# Nanobody variants against an HPr domain-containing protein

The target was an HPr domain-containing protein from Coriobacteriales.

Target sequence: MVELTHTIKDTLGFHARSVMLVSNECARWKSDMVVAHGSREASADDPIALMGLEAHKGDTISVKISGPDEQDAADFVAHLLRRL

Starting nanobody, numbered sequentially along the chain: EVQLVESGGGLVQPGGSLRLSCAASGFTLGNYLMHWVRQAPGKGLEWIGRINSDDDIKYAPSLKSLVTISRDNSKNTLYLQMNSLRAEDTATYYCVRPISGYDGDITTHWGQGTTVTVSS

Predicted complex (target, then binder):
Amino acid sequence: MVELTHTIKDTLGFHARSVMLVSNECARWKSDMVVAHGSREASADDPIALMGLEAHKGDTISVKISGPDEQDAADFVAHLLRRL
Amino acid sequence: EVQLVESGGGLVQPGGSLRLSCAASGFTLGNYLMHWVRQAPGKGLEWIGRINSDDDIKYAPSLKSLVTISRDNSKNTLYLQMNSLRAEDTATYYCVRPISGYDGDITTHWGQGTTVTVSS
Repeated sequence: MVELTHTIKDTLGFHARSVMLVSNECARWKSDMVVAHGSREASADDPIALMGLEAHKGDTISVKISGPDEQDAADFVAHLLRRL
Repeated sequence: EVQLVESGGGLVQPGGSLRLSCAASGFTLGNYLMHWVRQAPGKGLEWIGRINSDDDIKYAPSLKSLVTISRDNSKNTLYLQMNSLRAEDTATYYCVRPISGYDGDITTHWGQGTTVTVSS
């Protein structure tokens, strides 16, 4: 299991477009990915739940990645998060 | 033009089964990530599951034992098999092709939906 953290830089926060990008790109991997903001958690496969995290600019999220390709997926997700 | 048309909804008794279809046109369905979502009357959207272009399938944990997603690429059609239906499964069911959009929507391409009513 690999865990990443990221502080949202996007002025609009973790909004519908960013959520859809994350969901689409994470679905390319076999690993399960869980995104958390405070006490809220959502599977990256569930874009509706990701919207419910209510992460805004300056908020910190974490991503826990577990699976057969977890290291490669984590490297990719780390790069993806830099754009948020 | 991309179109998604759901069908197969209707009235079903509790404990019954139903298979929904999502016929795609304007694109090759097997090359895209596809979702099933539903909306119960008076409630928000609920994610059911998704299938990616490599045939990897994920389900909402609460529905995992009740639903099966499949795809028939020769018919360009996505399916949702639902078993052991309960009154709480009453909803309009949508298939969705989520493409990165800049318009603020959760998804960019939705079908019209097909309505399932579970009633004794």

All structures were predicted, and every effect described reflects a model's assessment of the interface rather than a measurement.

## CDR3 and the helical surface of the target

The first mutant changed Y to Q at position 102 of the binder, a CDR3 site with no steady target contact. It scored about level with the starting design, which remained the current lead. Q102 also found no partner, while elsewhere the backbone of binder I99 gained a hydrogen bond to target N24 and binder I106 lost its packing against target M20.

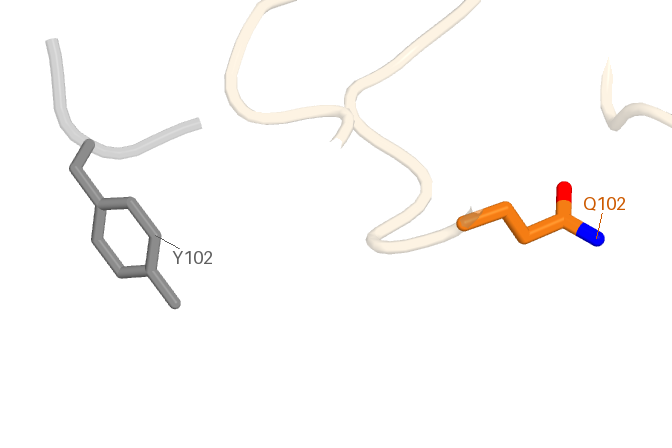
Y to Q at position 102, with the old side chain (gray) overlaid on the new (orange) and no target residue (otherwise blue) near enough to draw. Only one of the repeated predictions is pictured each time, with dashes for its possible hydrogen bonds; a bond that most other predictions lack is treated as absent in the text.

The mutation of T to V at position 108 altered another CDR3 residue without a stable contact. The calculation favored it, and it became the current lead. V108 only grazed target M20, although replacing a hydroxyl with a methyl group may have suited that nonpolar neighbor.

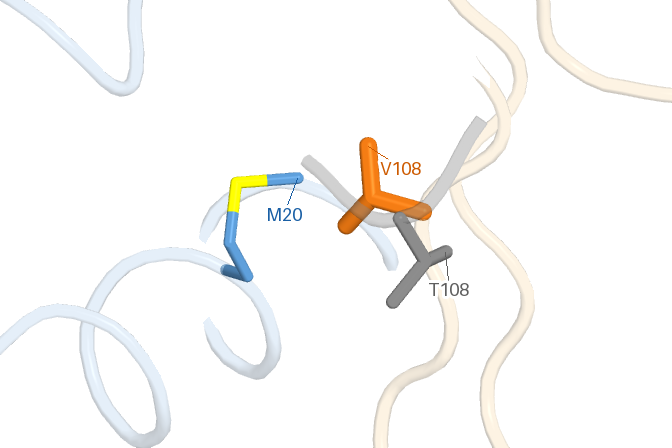
T to V at position 108, beside target M20.

Changing S to H at position 100 replaced a CDR3 serine that hydrogen-bonded to target N24. Predicted affinity fell. The model could not place this mutant confidently, so crowding by the larger ring remained only a possible explanation.

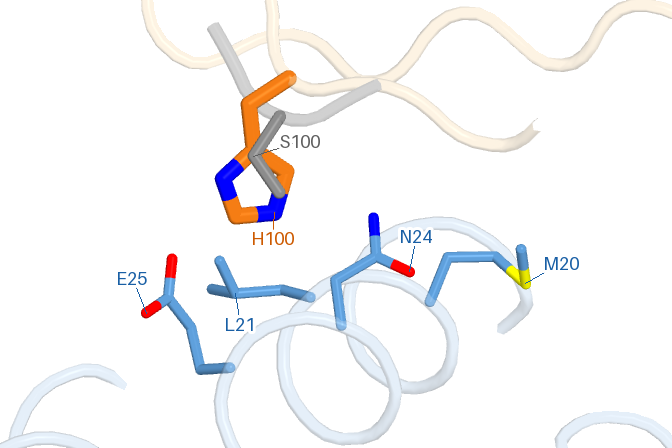
S to H at position 100, with target M20, L21, N24 and E25.

In CDR3, I to E at position 106 put a charge where isoleucine had rested against target M20 and L21. The mutant scored above the current lead and replaced it. E106 formed a salt bridge with target R17, a plausible source of the gain. Nearby, binder I99 took up the packing against M20 and L21 and made a backbone hydrogen bond to target N24, while binder S100 lost its bond to that residue.

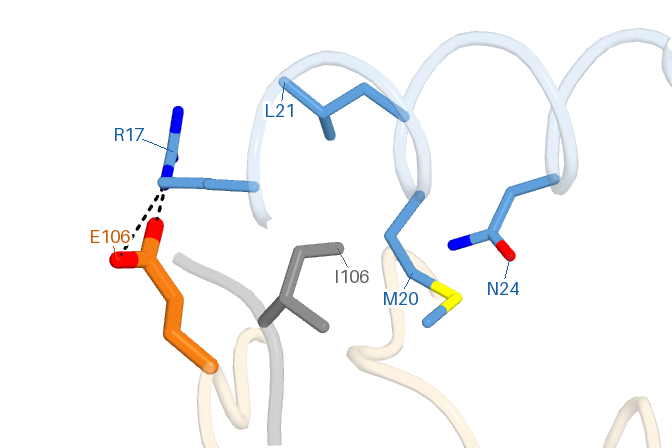
I to E at position 106, with target R17, M20, L21 and N24.

## CDR2 and CDR1 opposite target K30 and P47

The mutation of D to I at position 56 removed a CDR2 aspartate that formed a salt bridge with target K30. By the model, this mutant was less likely to bind than the current lead. I56 made no lasting contact, and a branched hydrocarbon may have been ill suited to this polar site.

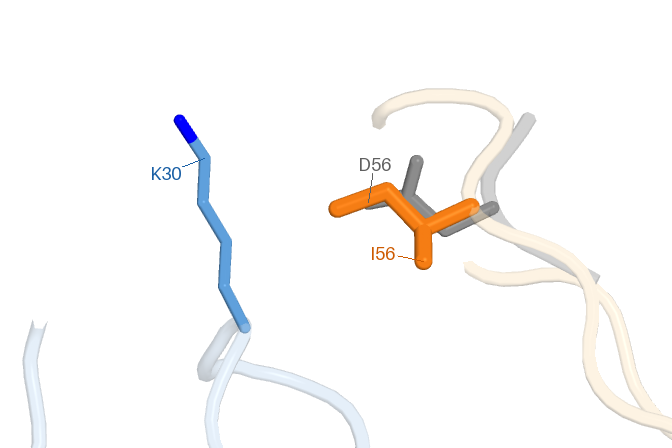
D to I at position 56, with target K30.

In CDR1, H to L at position 35 replaced a ring that lay against target P47. The calculation strongly disfavored the change. No reliable binding arrangement emerged, so contacts could not explain the loss, though leucine may have lacked the flat shape or polarity needed there.

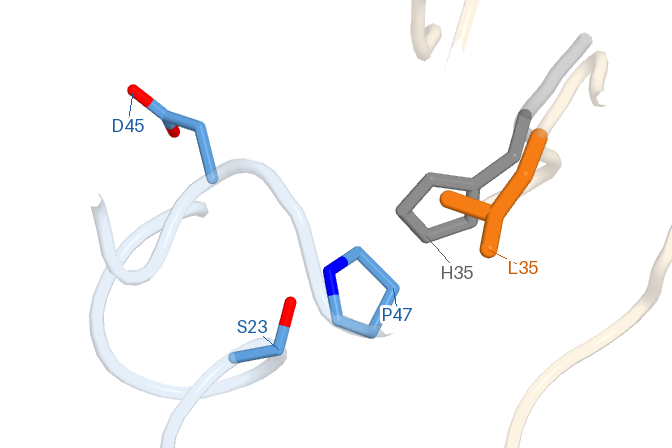
H to L at position 35, with target S23, D45 and P47.

## CDR3 along target residues 17 to 28

Changing E to Q at position 106 neutralized the binder's salt-bridge partner for target R17. The mutant scored below the current lead. Q106 still reached R17 through a hydrogen bond, which suggested that the negative charge contributed something an amide of similar size could not.

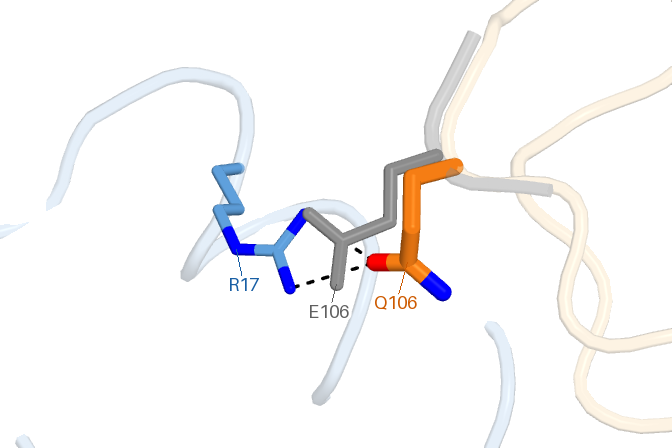
E to Q at position 106, facing target R17.

The mutation of Y to E at position 102 replaced a tyrosine that, in the current lead, just brushed target R28. Predicted affinity was essentially unchanged, and the tyrosine was retained. E102 formed no steady contact, consistent with a peripheral position, although binder I99 lost its packing against target L21.

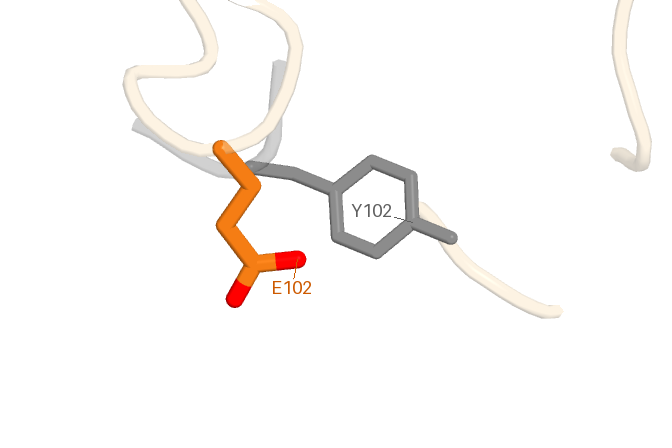
Y to E at position 102, with no target residue close enough to show.

With I to Y at position 99, an aromatic ring replaced a side chain that packed against target M20 and L21, while its backbone bonded to target N24. The mutant was disfavored by the calculation. Y99 kept those interactions and also touched target R17, so the contacts alone did not explain the decline. The bulkier ring may have fitted less comfortably.

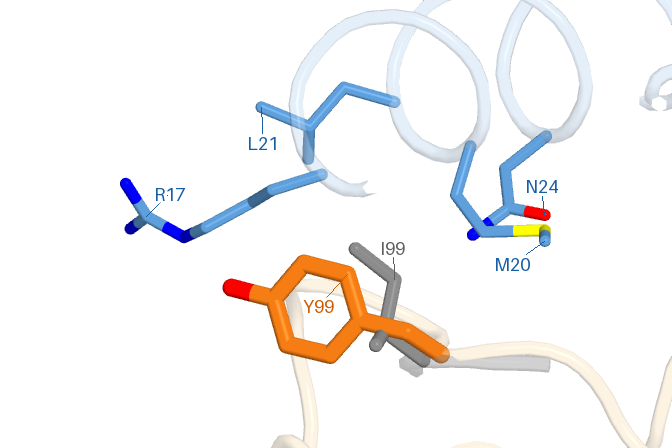
I to Y at position 99, among target R17, M20, L21 and N24.

Changing G to E at position 101 added a side chain where glycine had made only glancing contact with target R28. Predicted affinity rose sharply, and this mutant became the current lead. E101 lay against target L21, with no salt bridge to R28 evident. Its methylene groups may have extended the nonpolar contact, or the loss of glycine may have stiffened the loop.

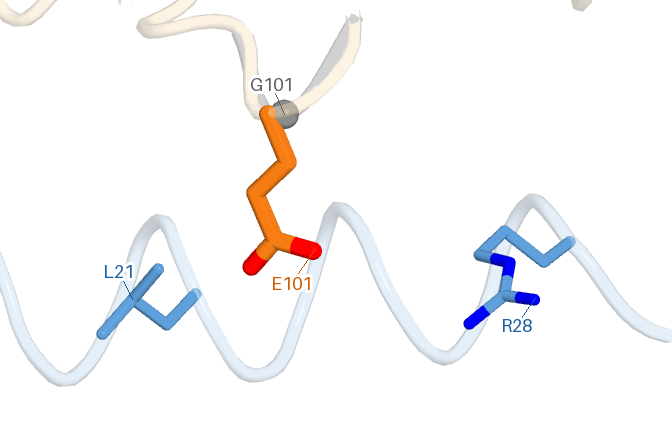
G to E at position 101, with target L21 and R28.

The mutation of I to Q at position 99 introduced a polar group where isoleucine covered target M20 and L21. The model judged binding less likely. Q99 preserved that packing and the backbone bond to target N24, and added a hydrogen bond to the backbone of target R17. The new bond probably did not repay the cost of placing an amide against nonpolar side chains.

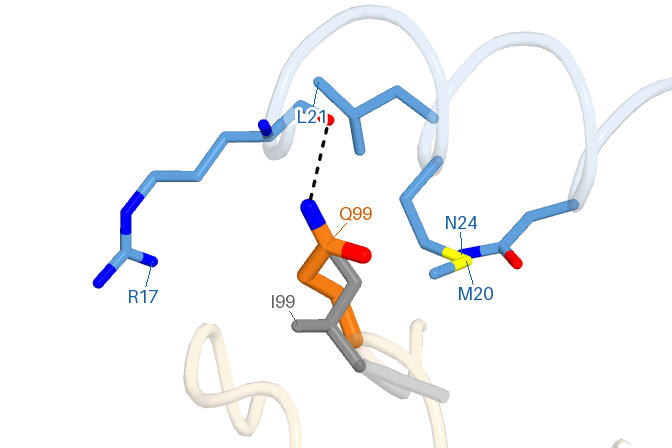
I to Q at position 99, with target R17, M20, L21 and N24.

## The salt bridges of CDR2 and CDR3

Changing D to N at position 56 removed the charge paired with target K30 while preserving the side chain's shape. The calculation showed no real preference, and the current lead kept its aspartate. N56 had no stable target contact, implying that the salt bridge itself was dispensable.

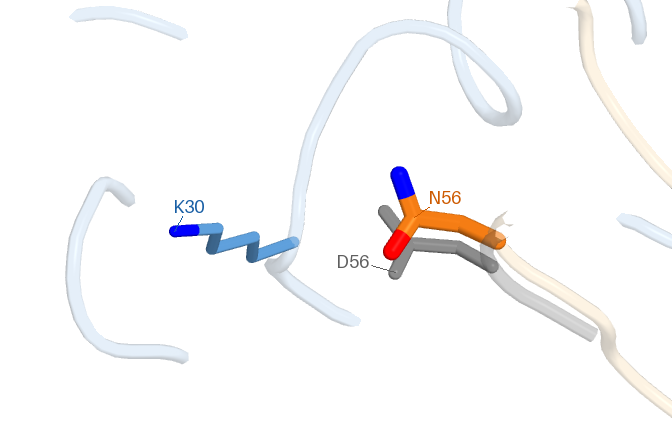
D to N at position 56, with target K30.

Also in CDR2, K to H at position 58 replaced a lysine that formed salt bridges with target D32 and D45 and packed against the latter. Predicted affinity dropped. H58 still lay against D45 and hydrogen-bonded to it, but the salt bridges were gone. A shorter, largely neutral side chain presumably complemented this acidic patch less well.

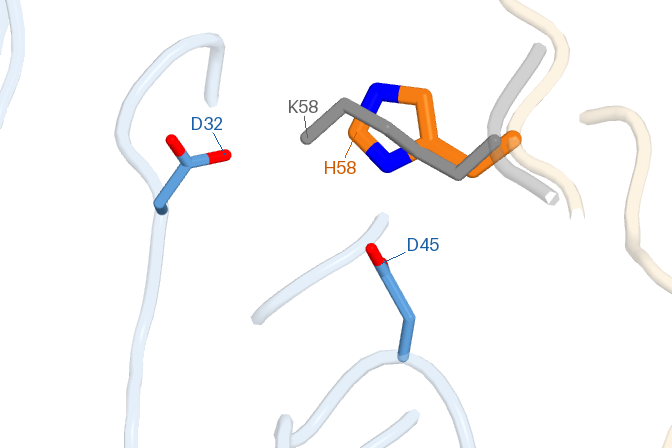
K to H at position 58, with target D32 and D45.

The mutation of E to R at position 106 reversed the charge that paired with target R17. This mutant scored far below the current lead. R106 placed a positive group close to R17, and the likely repulsion agreed with the preference for glutamate over isoleucine and glutamine.

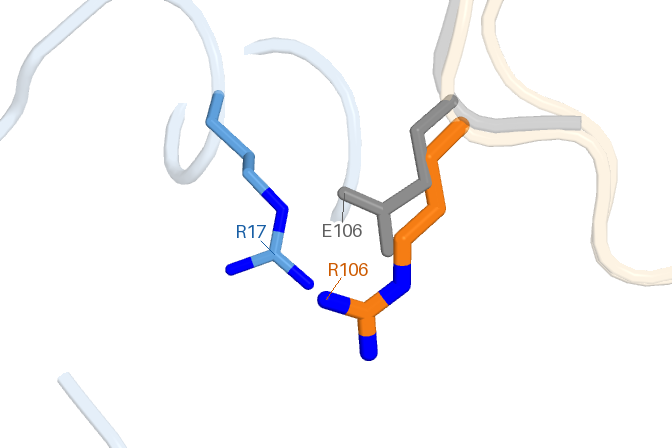
E to R at position 106, near target R17.

## Side chains across the binding loops

Changing I to L at position 99 moved the branch point of the side chain lying on target M20 and L21. Predicted affinity held steady, and isoleucine was kept. L99 maintained the packing and the backbone bond to target N24 while also reaching target R17, so either isomer appeared able to cover this surface.

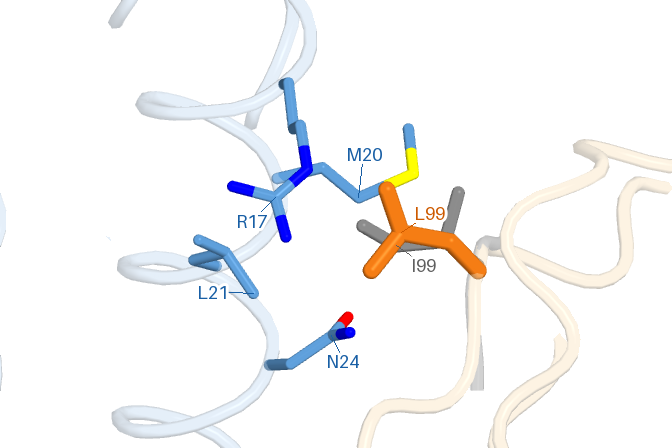
I to L at position 99, with target R17, M20, L21 and N24.

In CDR1, G to S at position 30 altered a residue with no persistent target contact. The mutant scored on a par with the current lead and was not carried forward. S30 likewise did not engage the target, which probably explained the tolerance.

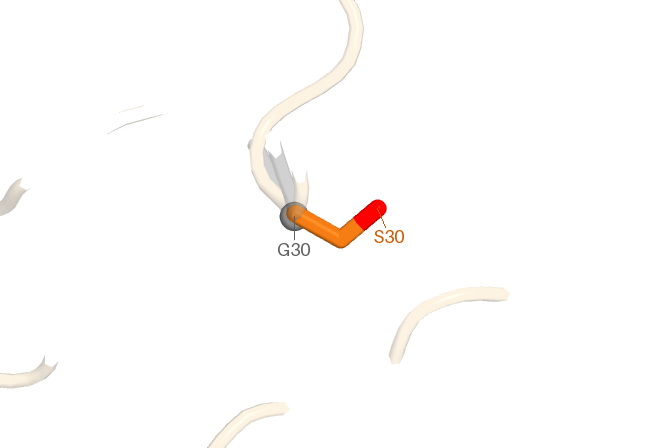
G to S at position 30, with no target residue near enough to appear.

The mutation of I to V at position 99 trimmed one carbon from the side chain contacting target M20 and L21. By the model, binding became much less likely. V99 retained M20 and the backbone bond to target N24 but no longer reached L21. Valine was probably too short, although that contact had also lapsed without penalty in the E102 mutant, so its loss may not have been the whole cause.

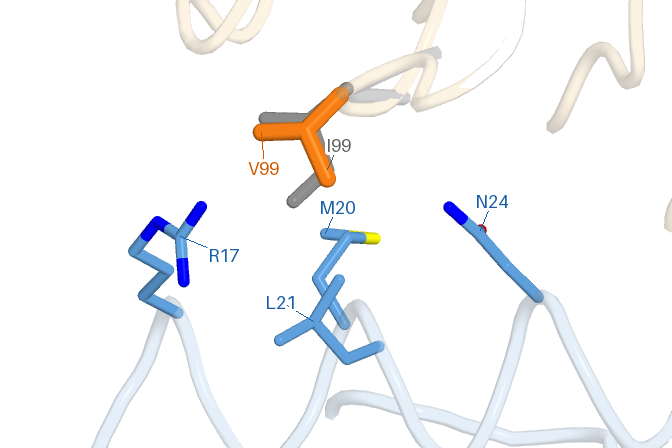
I to V at position 99, with target R17, M20, L21 and N24.

Changing D to S at position 56 put a small hydroxyl side chain in place of the partner of target K30. The mutant was heavily disfavored by the calculation. S56 held no steady contact, but neither had the tolerated asparagine, so the missing salt bridge could not account for the result. The shape shared by aspartate and asparagine may instead have supported the conformation of CDR2.

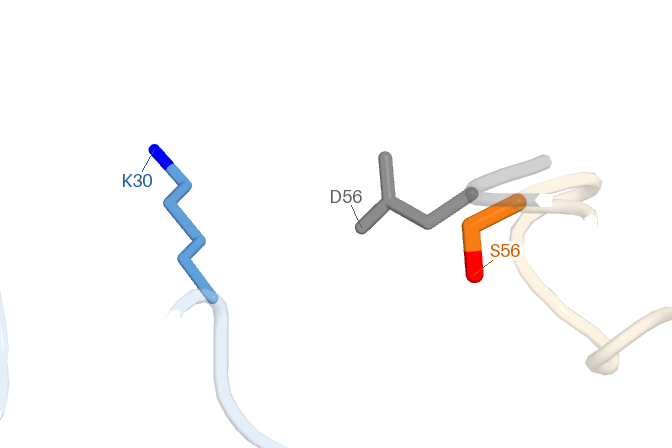
D to S at position 56, with target K30.

## The interface as a whole

The best design overall combined T to V at position 108, I to E at position 106 and G to E at position 101. It scored far above the starting nanobody, and its interface was predicted with confidence.

Final sequence: EVQLVESGGGLVQPGGSLRLSCAASGFTLGNYLMHWVRQAPGKGLEWIGRINSDDDIKYAPSLKSLVTISRDNSKNTLYLQMNSLRAEDTATYYCVRPISEYDGDETVHWGQGTTVTVSS

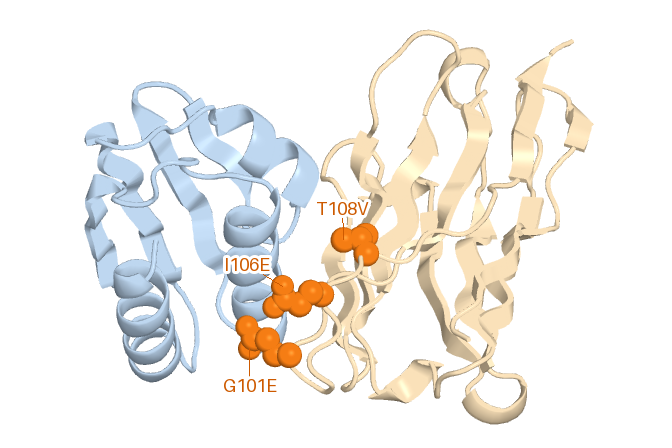
The final complex, with the target pale blue, the binder pale orange and the side chains that differ from the start as orange spheres.

The predictions favored a CDR3 that matched both the charge and the nonpolar surface of the target's helical face. This meant glutamate at position 106 opposite target R17, isoleucine or leucine at 99 across target M20 and L21, glutamate at 101 against L21, and valine at 108 near M20. In CDR2, they favored lysine at 58 between target D32 and D45, and aspartate or asparagine at 56. Histidine was preferred to leucine at 35, against target P47.

Other modelled contacts were never varied. Binder L33, R50 and N52 gathered around target A27, with R50 also pairing with target D45, and binder P98 lay on target M20. The framework residues V37, L45 and W47 covered the target from D45 to I48. Binder positions 30 and 102 were indifferent to the mutations tried.

By the model, a binder should above all avoid a positive charge at 106, valine at 99, serine at 56 and leucine at 35. Less severe predicted losses argued against neutral residues at 106, bulky or polar ones at 99, isoleucine at 56, and histidine at 58 or 100.